Q: The target is a VapC toxin family PIN domain ribonuclease from unclassified Nitrospirota: MKNKRILVDTSAWVLSFKSSGHDKIKSFLKEAIDLNQIVITPFIILELLQGCKTEKEFDVLKTRLDSLESFTIEEMSWEEICGFGFSLRRKGLTIPTMDILIAFLAIEKDLTLLHHDHHFRLIAKHSKLNAMDYMS

The starting binder is this nanobody: QVQLQESGGGLVQAGGSLRLSCAASGNIDSISSYGWYRQAPGKEREFVAGIGDDGGNPADSVKGRFTISRDNAKNTVYLQMNSLKPEDTAVYYCAALDLRSLESYWGQGTQVTVSS

The predicted pose of the binder on its target:
């Protein structure tokens, strides 16, 4: 199954925001947004907005992120998420809680996760997560 | 490597129709979506319409007049342009997004000229 919509993790967004470099992801995201391929989640919005240094930066970024289609965790999914996190831990993986949430959401909504965080590579080896590392 | 070749441009009178084609070849298995963009002299390139597995998405400025479609067996994307106006005059470019490499590929463009 190809041509899934793309959930962009905080780790990839941050690279695209740098003032210099990373032209490939900057161009990719610009065009993918035009083509309605990019989705987001409130968890990623929170991480990105929390990192803003000024109110002006916050307002500009918030406006841009609010224009994207957003997916969130359904209440009935929390039992499955807990099981997912537990199963990864039993396989010897120590994964931050937020990465567990983001990976689960990508699996549940049948999305491709674009990232630059080795935790998602580890999760993908032990789950149905379809992950693409920006740098690989 | 992905190659995109546009065709079907030309001169047409206002109110007329044209159908643009974009043939894709090469390593296209990781292409997630295709799009049409256009650029008039002295203006910035603008998005016209895109298509992925979810179907076509025309830009607001051409909605109702232009339709994007694809034939996967021929690896070809089409832009049907109806009710053409002089302001539609531009070079039209086909673009493709490659999810695996995070690259975009562009054709060389095809000229569309709409006379009044």
């Amino acid at each position: 199954m190809k041509n899934k919509r793309i959930l962009v993790d905080t780790s990839a967004w941050v690279l695209s925001f740098k003032s210099s470099g990373h032209d490939k992801i900057k161009s990719f995201l610009k065009e993918a947004i035009d083509l309605n391929q990019i989705v987001i989640t409130p968890f990623i919005i929170l991480e990105l907005l929390q990192g803003c240094k000024t109110e002006k930066e916050f307002d500009v970024l918030k406006t841009r992120l609010d224009s994207l289609e957003s997916f969130t965790i359904e209440e009935m999914s929390w039992e499955e998420i807990c099981g997912f996190g537990f199963s990864l831990r039993r396989k010897g993986l120590t994964i931050p809680t937020m990465d567990i949430l983001i990976a689960f959401l990508a699996i549940e909504k049948d999305l491709t996760l674009l990232h630059h965080d080795h935790h998602f590579r580890l999760i993908a080896k032990h789950s149905k997560l379809n992950a693409m590392d920006y740098m690989s | 490597q992905v190659q995109l070749q546009e065709s079907g441009g030309g001169l047409v009178q206002a109110g007329g129709s044209l159908r643009l084609s974009c043939a894709a070849s090469g390593n296209i298995d990781s292409i997630s979506s295709y799009g049409w963009y256009r650029q008039a002299p002295g203006k910035e390139r603008e998005f016209v319409a895109g298509i992925g597995d979810d179907g076509g998405n025309p830009a607001d400025s051409v909605k109702g007049r232009f339709t994007i479609s694809r034939d996967n067996a021929k690896n070809t994307v089409y832009l049907q342009m109806n009710s053409l106006k002089p302001e539609d005059t531009a070079v039209y470019y086909c673009a493709a997004l490659d999810l695996r490499s995070l690259e975009s590929y562009w054709g060389q463009g095809t000229q569309v000229t709409v006379s009044s």

How does it sit?

A: Every structure and outcome here is a computational prediction, with no assay behind it. Numbering runs sequentially along each chain. The binder's CDR3 lays Leu97, Leu99 and Leu102 across a largely hydrophobic patch around target Phe28. Binder Ser104 hydrogen-bonds to target Glu31, while framework Tyr37 and Phe47 rest against target Asp34. Salt bridges join binder Asp54 to target Arg5 and binder Glu103 to target Lys24. This design is the initial baseline.

Q: What happens with Y34D and L102W in the binder?

A: The mutant is inferior by the score, and has no reliable pose. In the baseline, CDR1's Tyr34 grazes target Leu35, and Leu102 lies against target Lys24, Phe28, Leu114 and Tyr134. Either the new charge or the bulky ring could be responsible.

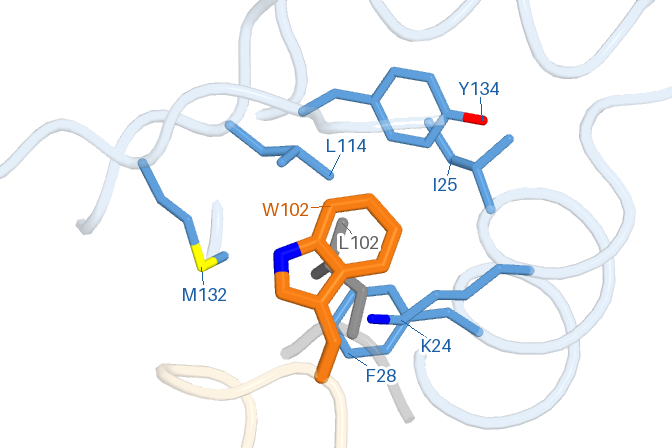
L102W near target Phe28, Leu114 and Tyr134, with the old side chain gray, the new one orange and target residues blue. Throughout, dashed lines are the polar contacts of just the one model drawn; the text counts only contacts that most of the models share.

Q: And G35W with E103D?

A: By the score, this is far inferior, with no dependable pose. CDR1's Gly35 just brushes target Leu35 and may leave no room for tryptophan. Aspartate keeps Glu103's charge but may fall short of target Lys24.

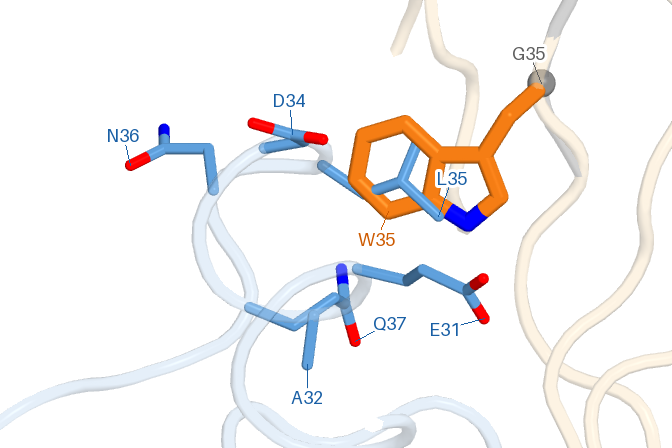
G35W overlaid on the baseline pose, near target Asp34 and Leu35.

Q: How do I28T and L97W fare?

A: They are far inferior by the score, and the binder's placement becomes uncertain. Ile28 in CDR1 has no steady target contact, whereas Leu97 nestles among target Phe28, Glu31, Ala32 and Leu35. Crowding there is the likelier explanation.

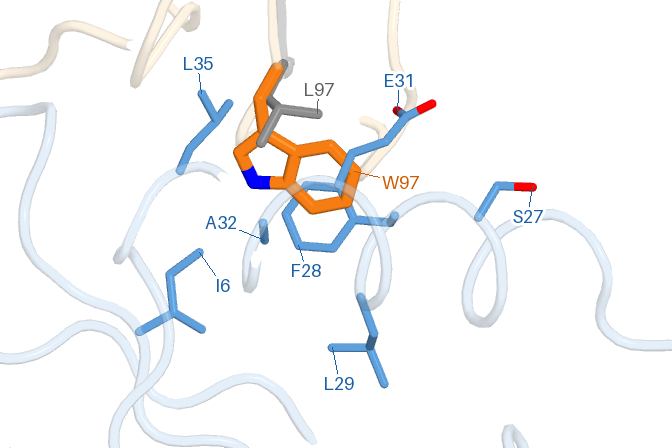
L97W overlaid on the baseline pose, near target Phe28, Ala32 and Leu35.

Q: What about G35L plus L97P?

A: That mutant is far inferior by the score and lacks a trustworthy pose. Leucine adds bulk beside target Leu35, while proline probably sacrifices Leu97's packing and constrains the CDR3 backbone.

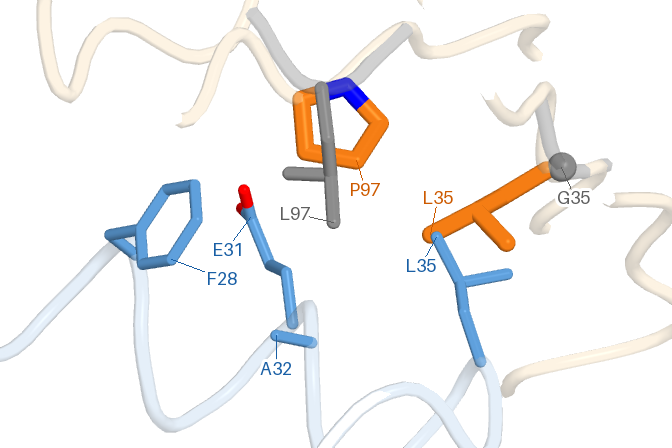
L97P and G35L overlaid on the baseline pose, near target Phe28 and Leu35.

Q: What do S32V and G52N do?

A: The pair is superior by the score and becomes the baseline. In CDR1, Val32 packs against target Gln37, which serine only skimmed. In CDR2, Asn52 hydrogen-bonds to Gln37 and the backbone of target Leu35 and Asn36, where glycine had no steady contact. These gains apparently outweigh losses that include the salt bridge to target Lys24.

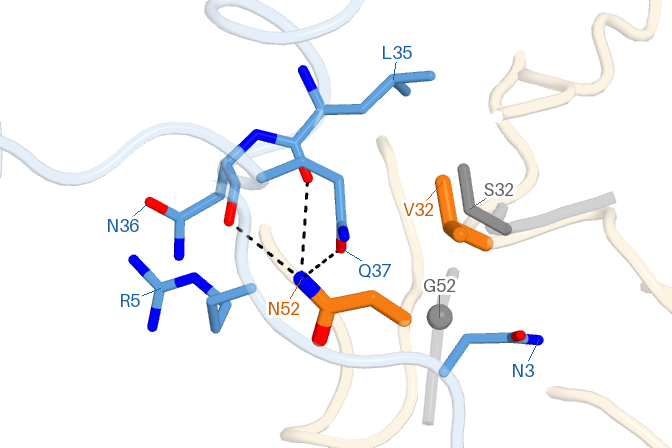
S32V and G52N beside target Leu35, Asn36 and Gln37.

Q: How about N57K, R100E and L102R?

A: Superior by the score, so all three carry forward. Leu102 lay against target Phe28, Leu114 and Tyr134. Arginine's long chain packs on target Phe28 and Met132, and it hydrogen-bonds to the backbone of Asp133 and Ser136. Binder positions 57 and 100 hardly engage the target before or after, so Arg102 is a plausible but unproven cause.

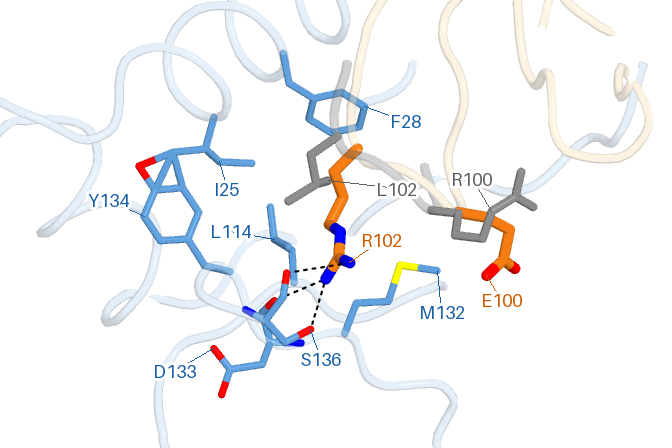
L102R and R100E near target Phe28, Met132, Asp133 and Ser136.

Q: What comes of S33T with R102V?

A: The result is inferior by the score. Thr33 in CDR1 meets target Leu35 and Gln37 as serine did. Val102 keeps hydrophobic contacts but cannot make arginine's hydrogen bonds, and binder Asp54 loses its salt bridge to target Arg5. Those losses may both contribute.

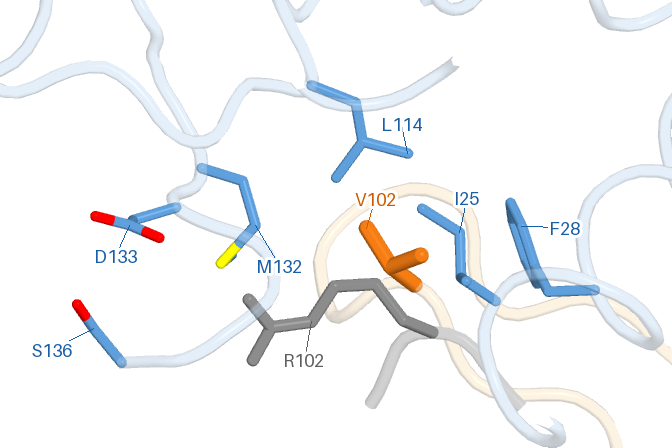
R102V near target Phe28, Leu114 and Met132.

Q: And I51L with S104F?

A: By the score, it is inferior. Neither residue at CDR2 position 51 steadily contacts the target. Phe104 packs against target Glu31 and Leu35 but gives up serine's hydrogen bond, probably a poor trade beside a carboxylate.

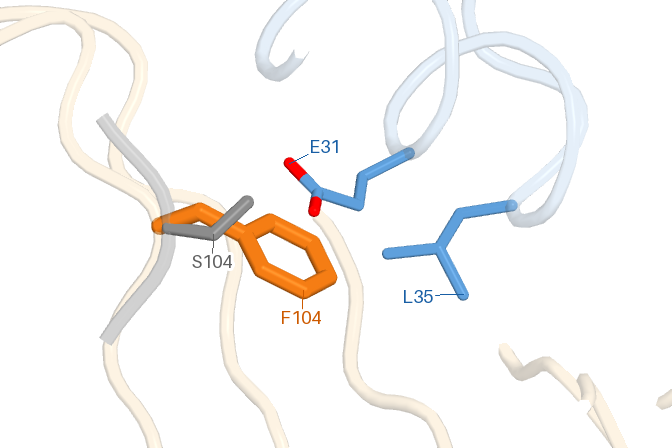
S104F beside target Glu31 and Leu35.

Q: Where do S33A and E103K land?

A: They are superior by the score, making a new baseline. Ala33 retains serine's packing against target Leu35 and Gln37. Lys103 leaves target Lys24, which glutamate touched, and only brushes Phe28. Binder Asp54 gains a hydrogen bond to target Asn3, while Asn52 loses one to Asn36. The contacts don't clearly explain the gain.

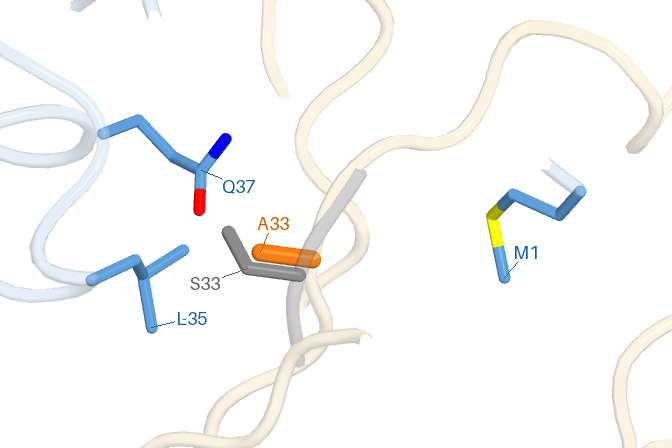
S33A beside target Leu35 and Gln37.

Q: What about N52Y and R102Y?

A: This mutant is far inferior by the score. Tyr52 trades a hydrogen bond to target Gln37 for packing on Asn36. Tyr102 touches target Phe28 and Tyr134 but loses Leu114, Met132 and arginine's backbone bonds. Rigid rings may fit these sites poorly.

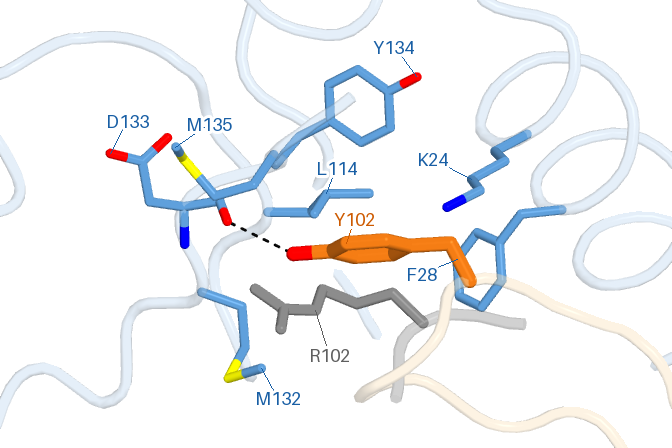
R102Y near target Phe28, Met132 and Tyr134.

Q: How do I31L, Y34F and S104K do?

A: Together they are far inferior by the score, with no credible pose. In the baseline, CDR1's Ile31 grazes target Met1, Tyr34 packs against it, and Ser104 bonds to target Glu31. Lysine could in principle pair with Glu31, but may be too long.

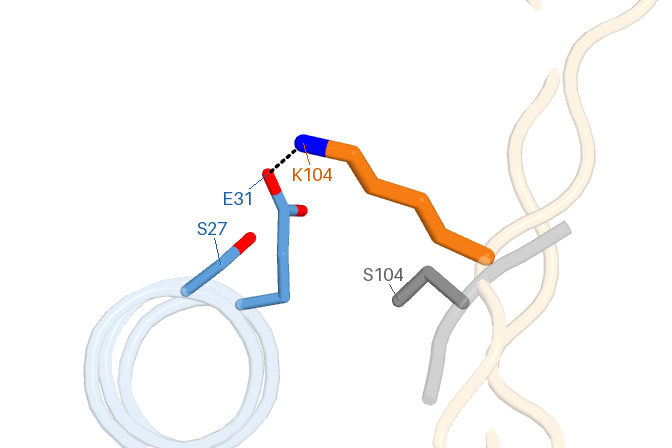
S104K near target Ser27 and Glu31.

Q: And N52F with S104N?

A: Far inferior by the score, and the pose is unresolved. Both changes replace hydrogen-bonding partners, of target Gln37 and Glu31 respectively. Phenylalanine cannot supply such a bond, and asparagine may not match serine's geometry.

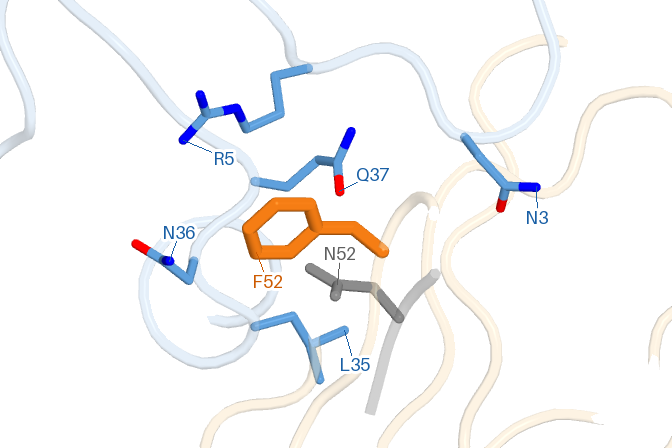
N52F near target Leu35, Asn36 and Gln37.

Q: What do D54E and L97V give?

A: They give a design inferior by the score. Glu54 swaps a hydrogen bond to target Asn3 for a salt bridge with Arg5. Val97 keeps target Phe28, Ala32 and Leu35, and exchanges Gln37 for Glu31. The shorter side chain may fill the site less well, though the contacts leave this open.

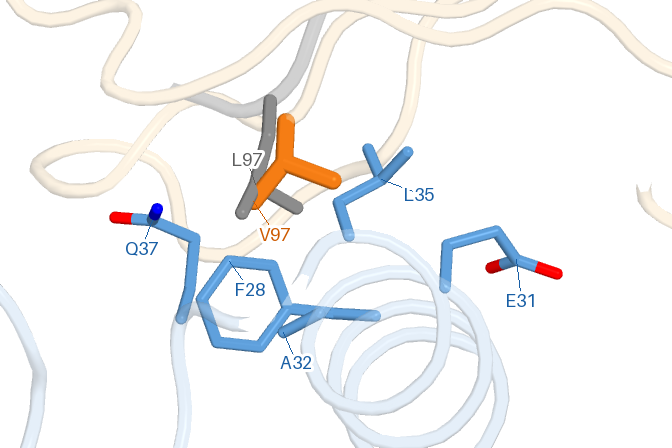
L97V among target Phe28, Glu31, Ala32 and Leu35.

Q: How does D53I with R102I fare?

A: By the score it is superior, and it takes over as the baseline. Ile53 in CDR2 packs on target Asn3 without aspartate's backbone hydrogen bond. Ile102 gives up arginine's bonds and Tyr134 contact, keeps target Leu114 and Met132, and adds Lys24 and Phe28. Binder Val32 also reaches target Lys2. Better nonpolar packing may outweigh the lost bonds.

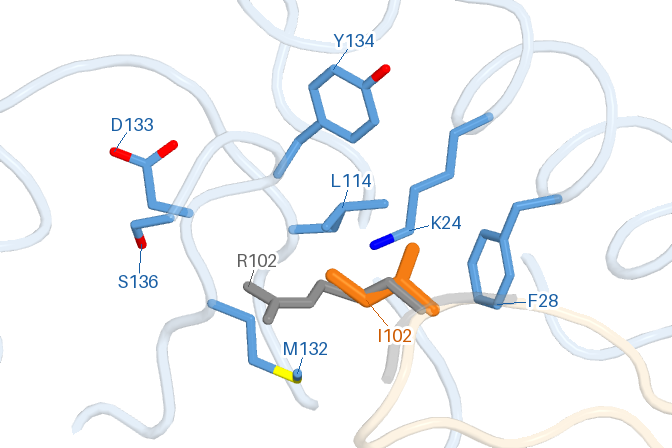
R102I among target Lys24, Phe28, Leu114 and Met132.

Q: What about G35R, G50M and S104R?

A: The trio is far inferior by the score, leaving no convincing pose. Both glycines, in CDR1 and CDR2, lightly touch target Leu35, so long side chains may collide there. Ser104, the partner of target Glu31, is replaced too.

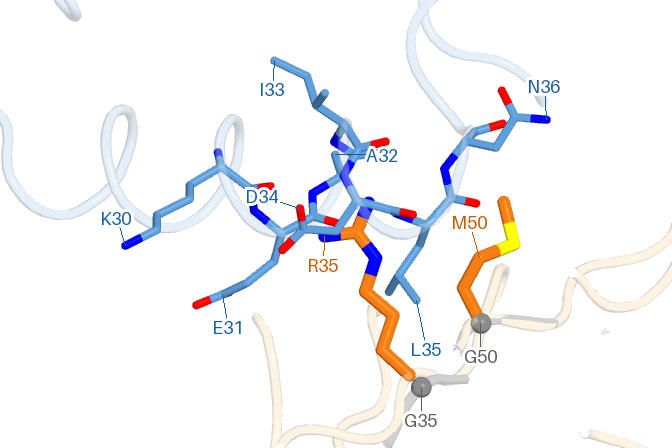
G35R and G50M overlaid on the baseline pose, near target Asp34 and Leu35.

Q: And Y34W with S104R?

A: That proves far inferior by the score. Arg104 forms a salt bridge with target Glu31 and a hydrogen bond to Ser27, but Trp34 only skims target Met1, where tyrosine packed. Binder Leu97, Leu99 and Ser101 each lose a contact, suggesting that CDR3 is displaced.

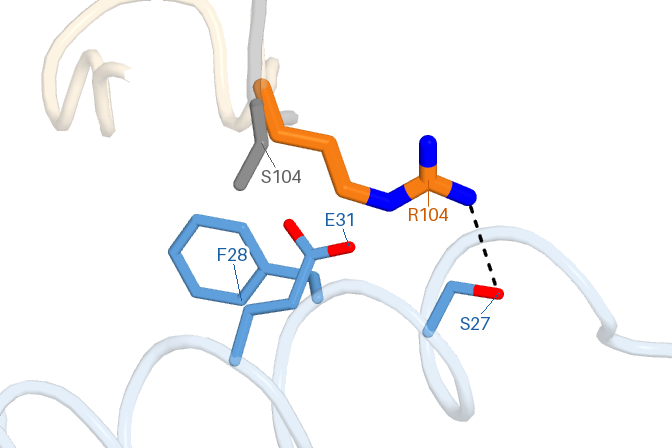
S104R beside target Ser27 and Glu31.

Q: Which design is best overall?

A: The baseline reached with D53I and R102I, which is far superior to the start by the score and has a confidently predicted interface. Relative to the start it carries S32V, S33A, G52N, D53I, N57K, R100E, L102I and E103K: QVQLQESGGGLVQAGGSLRLSCAASGNIDSIVAYGWYRQAPGKEREFVAGINIDGGKPADSVKGRFTISRDNAKNTVYLQMNSLKPEDTAVYYCAALDLESIKSYWGQGTQVTVSS

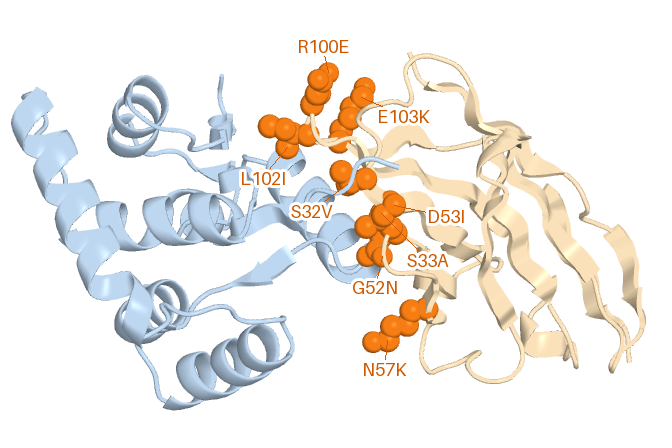
The final complex, with the target pale blue, the binder pale orange and side chains that differ from the start as orange spheres.

Q: What does this target want from a binder?

A: The predictions favor aliphatic CDR3 side chains: Leu97 against target Phe28, Ala32 and Leu35, Leu99 against Ile6 and Met132, and Ile102 against Phe28 and Leu114. Small, polar Ser104 suits target Glu31, while binder Tyr37 and Phe47 cover target Asp34. Binder Val32 and Ala33 offer compact packing at target Gln37, Tyr34 meets target Met1, and Ile53 meets target Asn3. Asparagine appears preferable to a ring at binder position 52, although its hydrogen bonds do not persist in the final model.

The predictions disfavor enlarging binder Gly35 or Ser104, replacing Tyr34 or Leu97, and putting aromatics at 52 or 102. Because every mutant combines changes, these preferences are inferences, but snug fit seems to matter more than added salt bridges.